# Designing a Small Binder for a RidA Family Protein

How does a small protein hold a surface that is greasy, aromatic and charged all at once? The target, a RidA family protein from Micrococcales, poses that problem. Its site combines exposed aromatic rings, which call for nonpolar cover, with charged side chains and a strand edge whose backbone wants hydrogen-bonding partners. A binder must satisfy both needs together. Every structure and every outcome here is computed: a prediction model scores each modelled interface, and nothing is measured in a laboratory.

Target sequence: MTTLERRFAEVPGHWQVPGHFKINHSHGIRVGDMIYVGGQEDLDADGNVNNPGDIVAQCKNVMESLKRVIENLGGTMGDVVQFNTFYAGELSYEEWQRTYDIRFSYFPAPGPTATGILIGEELNLPGIRVEVNAVAIVGSAATRIEAFDGGAQAVLDGTDAGEAPGV

Starting binder sequence: MEKRLKEILEFLKKALPEVKDAEVLEAEKKITKKGDSVYVLVLKAPNGYKYIFILVMNEKGVVLGDITIIAPLN

Modelled complex:
């Protein structure tokens, strides 16, 4: 095949208008085995914030939203290779711990590479405390399992067995 | 081990079952020019995967948390 098709996520009940602005972007796009998920926020179908200020409730809902987009496009949470989190508002260590537990409960081991960063005082809507996005590669969950036997990475690049870890 | 690093390590072992029995390759606290604390943990899981964890804190709380996962080379 010489042409890749772009498939757009079609998740029932997912918002199209955060606040009163109509968005022109997709919640998720699949090209080949690659899935790209746009920023997920705790919004209802009409674009209203479900749990203003409640970072724990929001985190649970955004992770479920991420999962629905990925599954709609034929992936699984085990296929996620990169996962990013954006926090708004002062983030205590306890809040970070609780949201870490929630977020990483969605990923089988070994999980994705991930960044969680405090971006400032507010995201795009008052009361939103957390937003996530992700990249998944369909089928990569199975490849991840095989990589541990010392063979998958070595097979892919011919790496010898004697090289020290951490370089 | 610095007290906060030990707390972070114990938290990670509970939150990430794959690092529960990991060997700690590095455990370091650094301070940035503006005074933020940077905690670095490098963990090697029994399956050979390495986990590079970075947490940045200021006096108000968490600024950044990163985890990088590196598949074994052999």

In the starting model, the binder's first helix and third strand cover the target helix carrying Tyr93, Trp96 and Tyr100. The binder's fourth strand runs beside the target strand from Thr113 to Leu118. Each mutant below is compared with the current lead, the best design so far.

1. Problem: On the binder's first helix, Arg4 to Met and Leu12 to Met are made, with Glu18 to Leu in the loop that follows. Can extra nonpolar surface help beside these rings? Solution: The mutant scores far below the starting design, which remains the current lead. Before the edits, Arg4 lightly touches the target's Tyr93, Leu12 packs against Tyr100, and Glu18 lies against Ala109. Afterwards the model cannot place any of the three new side chains with confidence, so the contacts offer no reason for the fall.

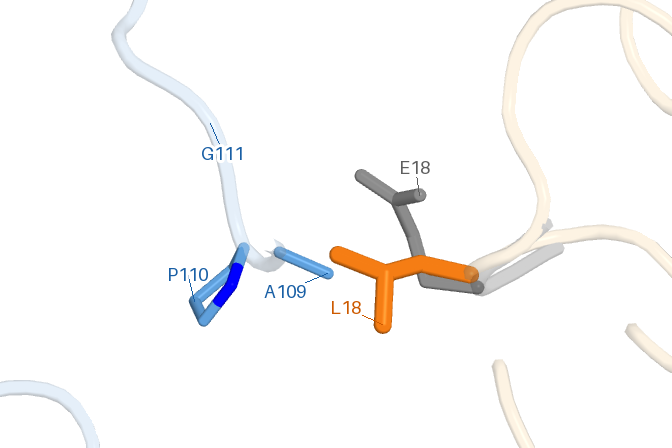
Binder edit Glu18 to Leu near target Ala109, Pro110 and Gly111, with the variant laid onto the earlier pose; old side chain gray, new one orange, target residues blue. These views use one predicted model apiece and draw its polar contacts as dashes; a bond that most other predictions lack is treated as absent in the text.

2. Problem: Three edits fall at or near the binder's fourth strand: Val62 to Thr, Asp66 to Glu and Ile70 to Tyr. What might one more carbon in an acid, or a new ring, do here? Solution: The modelled interface improves greatly, and this mutant becomes the current lead. The binder shifts in its pose. Asp66 hydrogen-bonds to the target's Thr115, whereas Glu66 bonds to Tyr87 and Trp96 and forms a salt bridge with Arg103. Tyr70 packs on Pro110 and Gly111, where Ile70 has no steady contact. Thr62 gives up Val62's backbone bond to Leu91, but neighboring Val63 takes it up. The longer acid's pairing with a positive charge probably helps, though the three edits share the credit.

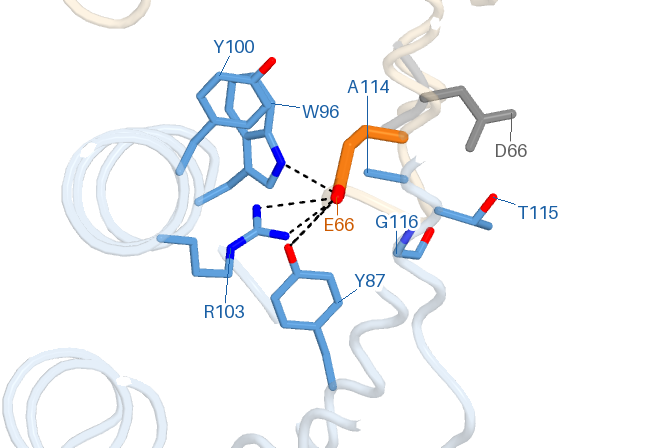
Binder edit Asp66 to Glu, with target Tyr87, Trp96, Tyr100, Arg103, Ala114, Thr115 and Gly116.

3. Problem: The first helix now receives Phe11 to Asn and Ala15 to Arg, and the loop after it Glu18 to Ile. Is a polar, charged helix face a fair trade for a greasy one? Solution: No, the mutant is predicted to bind far more weakly, and the current lead stays. Asn11 gains hydrogen bonds to the target's Tyr93 and Gln97 but loses Phe11's packing on Trp96 and Tyr100. Arg15 makes a salt bridge with Asp101, and Ile18 still packs on Ala109. A likely reason is the lost aromatic cover, which the new polar contacts do not repay.

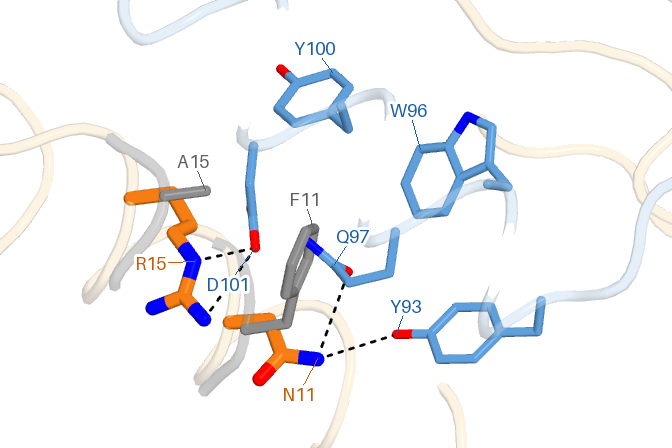
Binder edits Phe11 to Asn and Ala15 to Arg, with target Tyr93, Trp96, Gln97, Tyr100 and Asp101.

4. Problem: Consider Lys3 to Glu on the first helix, Lys30 to Tyr on the first strand, and Asn47 to Gln in a loop. Do edits at the margins matter? Solution: The score is essentially unchanged, and the current lead is kept. Residues 3 and 30 have no steady target contact before or after. Asn47 grazes the target's Ala109 and Phe148; Gln47 grazes Glu146, Ala147 and Phe148. With so little contact at stake, a flat result is unsurprising.

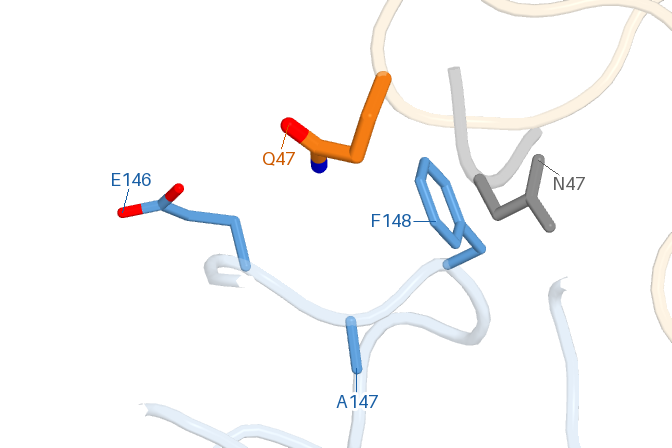
Binder edit Asn47 to Gln near target Glu146, Ala147 and Phe148, with the old binder laid onto the new pose.

5. Problem: Asn47 to Gln returns, this time with Tyr51 to Phe on the third strand. What does removing one hydroxyl do? Solution: This mutant scores above the current lead and replaces it. Gln47 now has no steady contact. Tyr51 packs on the target's Pro110, while Phe51 only grazes Tyr100; elsewhere, the binder's Tyr70 gains packing on Phe148. Since the Asn47 edit also sits in the previous, neutral mutant, Tyr51 to Phe is the likelier source of the gain, but neither edit is tested alone.

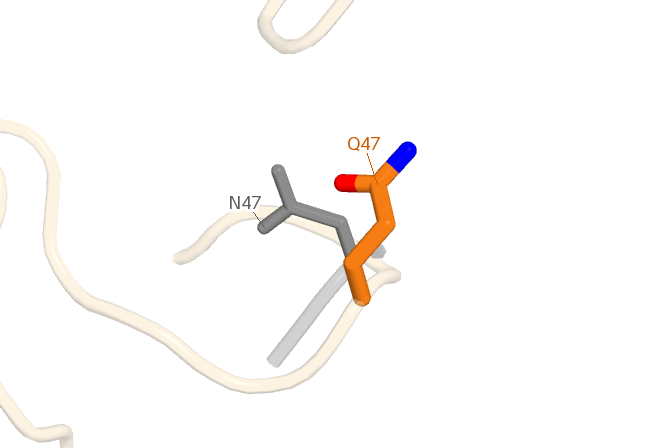
Binder edit Asn47 to Gln, with the old binder laid onto the new pose; no target residue lies close enough to be drawn.

6. Problem: On the third strand, Tyr49 to Trp enlarges a ring and Leu55 to Gln makes a greasy side chain polar. Which contacts survive? Solution: The modelled interface deteriorates, so the current lead stands. Trp49 keeps Tyr49's packing on the target's Pro110 and Phe148. Gln55 still packs on Trp96 but loses Tyr93. A polar side chain is probably a poorer match for these rings, although the Trp edit may also contribute.

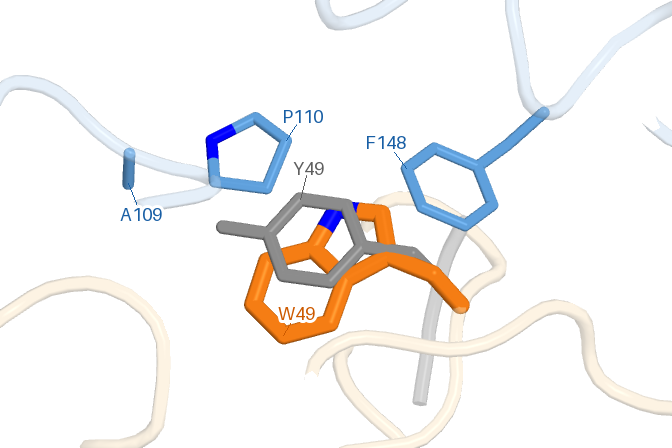
Binder edit Tyr49 to Trp, with target Ala109, Pro110 and Phe148.

7. Problem: At the end of the fourth strand, Tyr70 to Phe removes a hydroxyl and Ala71 to Ser adds one. Does either change matter? Solution: The pair scores below the current lead, which is retained. Phe70 holds on to the target's Pro110 and Gly111 but loses Phe148. Ser71 loses a light touch on Phe148, and the binder's Pro72 also leaves that ring. Weaker cover of Phe148 is a plausible cause, shared between the edits.

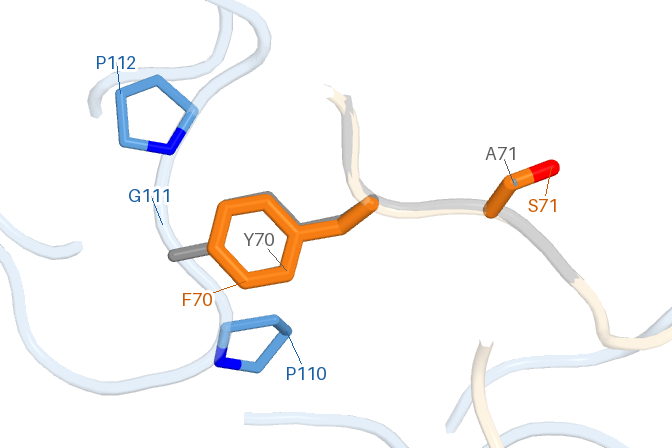
Binder edits Tyr70 to Phe and Ala71 to Ser near target Pro110, Gly111 and Pro112, with the old binder laid onto the new pose.

8. Problem: Leu12 to Met, on the first helix, comes back with Thr32 to Arg on the first strand. Is Met a fair stand-in for Leu? Solution: The modelled interaction gets weaker, and the current lead does not change. Met12 packs on the target's Tyr100 just as Leu12 does, and residue 32 has no steady contact either way. The contacts do not explain the loss.

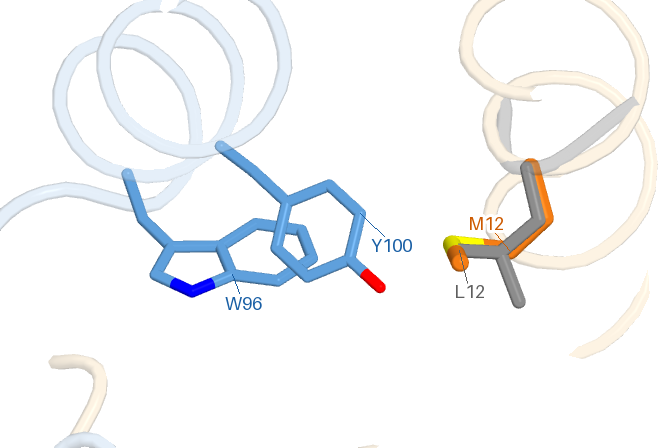
Binder edit Leu12 to Met, with target Trp96 and Tyr100.

9. Problem: Val63 to Phe, in the loop before the fourth strand, and Ala71 to Tyr, within it, both add a ring. Is more contact always better? Solution: Not here: the mutant scores below the current lead, which holds. Phe63 keeps its backbone bond to the target's Leu91 and reaches Tyr87, Gly116 and Ile117, but leaves Tyr93. Tyr71 finds no steady contact. Meanwhile the binder's Glu66 loses its hydrogen bond to Tyr87, and Tyr70 its packing on Phe148. The added bulk may disturb these neighbors.

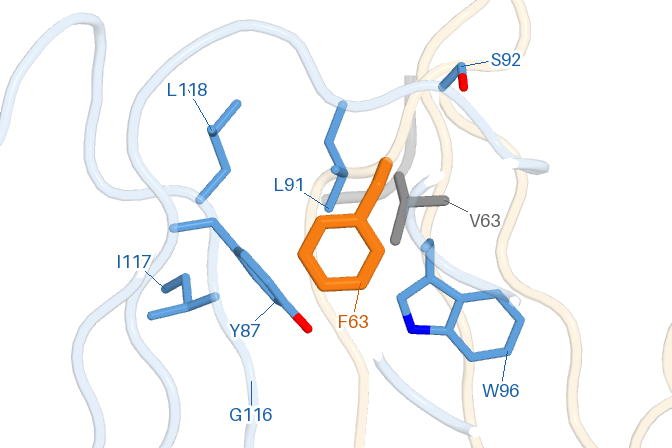
Binder edit Val63 to Phe, with target Tyr87, Leu91, Ser92, Trp96, Gly116, Ile117 and Leu118.

10. Problem: Ala15 to Lys on the first helix, Thr62 to Phe in the loop and Ile67 to Val on the fourth strand are combined. Can the interface absorb all three? Solution: It is predicted to bind far more weakly, leaving the current lead in place. In that lead, Ala15 grazes the target's Asp101, Thr62 packs on Glu90 and Leu91, and Ile67 grazes Ala114 and Thr115. None of the replacements is placed confidently, so no contact can be blamed.

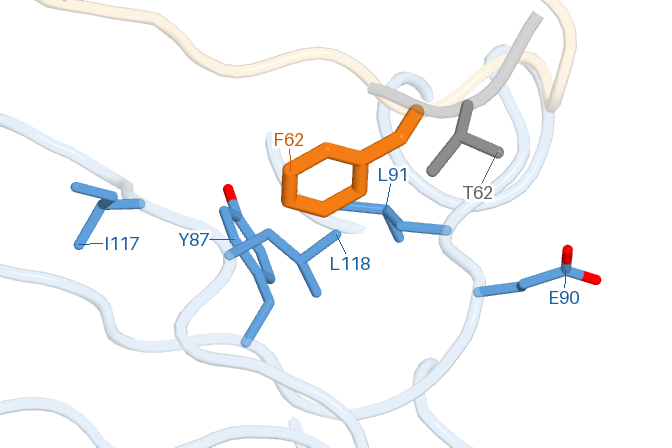
Binder edit Thr62 to Phe near target Tyr87, Glu90, Leu91, Ile117 and Leu118, with the variant laid onto the earlier pose.

11. Problem: Phe11 to Leu keeps the first helix greasy but drops a ring; Tyr70 to Phe and Asn74 to Arg accompany it near the binder's far end. Is grease enough at position 11? Solution: The mutant falls far below the current lead, which remains. Leu11 still packs on the target's Trp96, Gln97 and Tyr100. Phe70 loses Phe148 while touching Pro112, and Arg74 only grazes Asp160 and Ala164. The binder's Leu16 also loses Tyr100. Losing aromatic character at position 11 may contribute, but the edits cannot be separated.

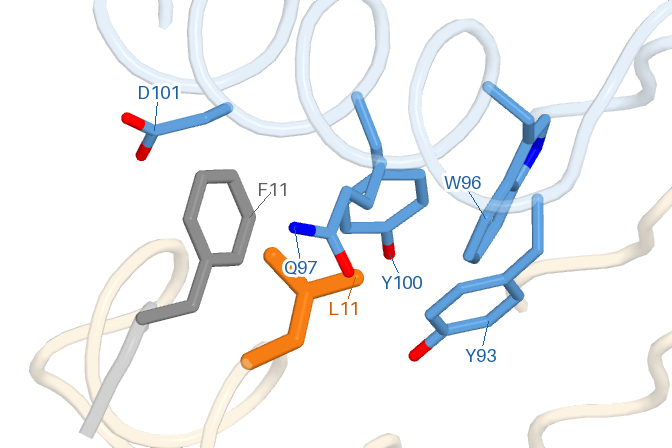
Binder edit Phe11 to Leu, with target Tyr93, Trp96, Gln97, Tyr100 and Asp101.

12. Problem: Phe11 to Leu appears again, now with Val56 to Ala on the third strand. Does the change of company alter the answer? Solution: The modelled interface deteriorates again, though less severely, and the current lead persists. Leu11 keeps all three of Phe11's packing partners, and residue 56 has no steady contact in either design. Elsewhere, the binder's Thr68 loses its hydrogen bond to the target's Tyr100 and its packing on Phe104. A flat ring probably suits this aromatic patch better than Leu.

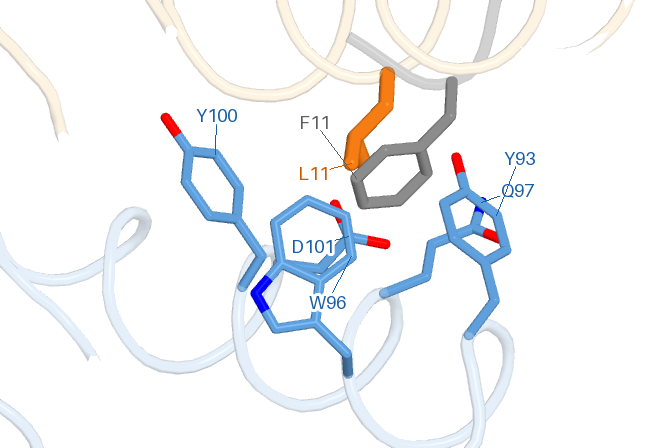
Binder edit Phe11 to Leu in its second setting, with target Tyr93, Trp96, Gln97, Tyr100 and Asp101.

13. Problem: Ala15 to Asp on the first helix joins Phe53 to Tyr on the third strand and Thr68 to Ser on the fourth. Are these small edits harmless? Solution: Far from it: the score drops steeply, and the current lead is unchanged. Asp15 sits near the target's Asp101, so like charges probably repel. Tyr53 keeps Phe53's packing and adds a hydrogen bond to Trp96. Ser68 retains the backbone bond to Ala114 but loses Thr68's contacts with Tyr100 and Phe104.

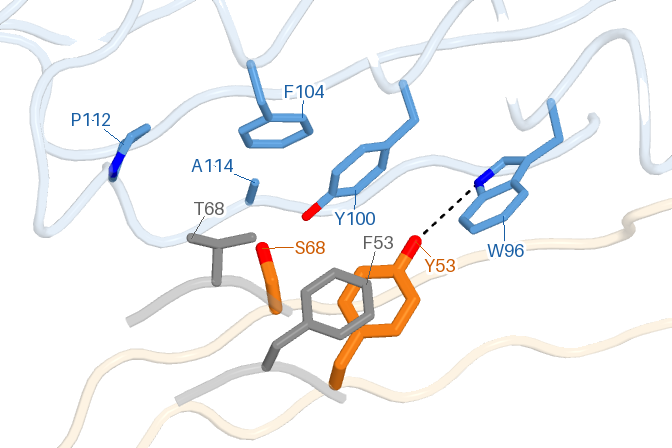
Binder edits Thr68 to Ser and Phe53 to Tyr, with target Trp96, Tyr100, Phe104, Pro112 and Ala114.

14. Problem: Glu18 to Gln and Glu28 to Gln each remove a charge, while Leu64 to Ala trims the fourth strand. Which loss counts? Solution: Together they score below the current lead, which stays. Gln18 still packs on the target's Ala109, residue 28 has no steady contact, and Ala64 keeps the backbone bond to Leu118. The binder's Tyr49 loses Pro110 and Tyr70 loses Phe148, but the contacts do not show which edit is responsible.

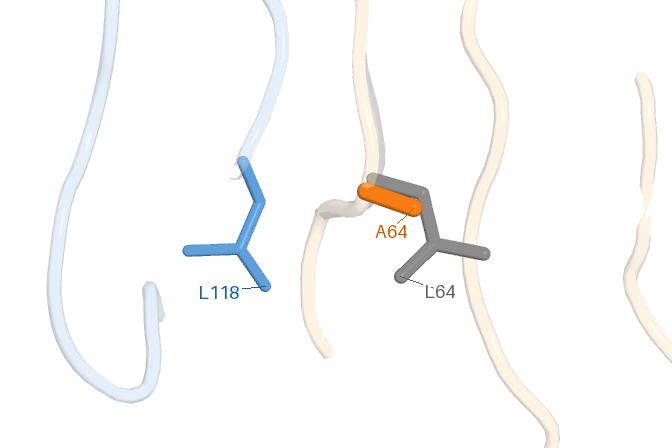
Binder edit Leu64 to Ala, with target Leu118.

15. Problem: Lys30 to Tyr, on the first strand, is paired with Ile67 to Phe on the fourth. Is there room for a ring at position 67? Solution: The mutant is predicted to bind more weakly than the current lead. Residue 30 again has no steady contact. Phe67 packs on the target's Thr115, where Ile67 grazes both Ala114 and Thr115. Because Lys30 to Tyr also sits in a neutral mutant, the Phe is the likelier problem, perhaps through its size.

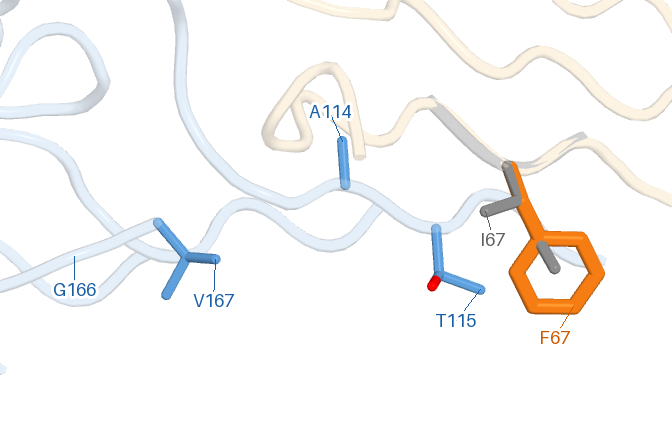
Binder edit Ile67 to Phe, with target Ala114, Thr115, Gly166 and Val167.

The best design overall is the lead set by the fifth mutant. It carries Asn47 to Gln, Tyr51 to Phe, Val62 to Thr, Asp66 to Glu and Ile70 to Tyr, and it scores far above the start.

Final binder sequence: MEKRLKEILEFLKKALPEVKDAEVLEAEKKITKKGDSVYVLVLKAPQGYKFIFILVMNEKGTVLGEITIYAPLN

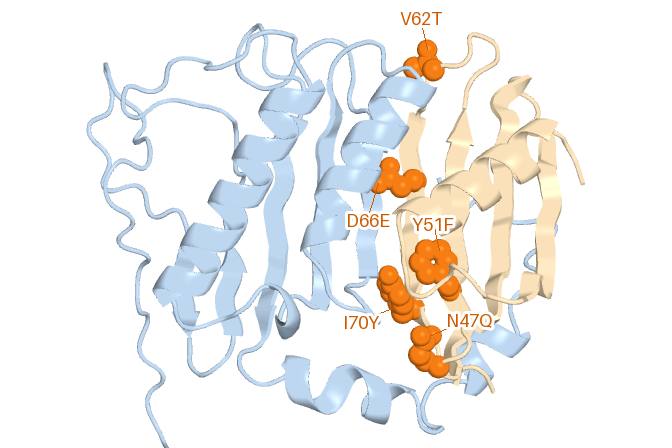
The whole final complex, with the target pale blue, the binder pale orange, and the side chains that differ from the start shown as orange spheres.

What does this target want from a binder? The predictions favor nonpolar cover over its Tyr93, Trp96 and Tyr100, supplied by binder residues Phe11, Leu12, Phe53 and Leu55. At position 11 they favor an aromatic ring: Asn and Leu both appear only in weaker mutants. Position 15 seems to want a small, uncharged side chain, since Arg, Lys and Asp all come with steep losses. On the fourth strand, Glu66 suits Arg103 and its polar neighbors, Thr68 serves Tyr100 and Phe104, and Tyr70 covers Pro110, Gly111 and Phe148. Val63 and Ile67 are best left at moderate size, and Glu18 is best kept, though its contacts do not say why. What should be avoided is polarity against the rings, negative charge near Asp101, and added bulk where the strands meet. Most edits are tested in company, so these are leanings of a model, and whether the final design truly binds remains unknown.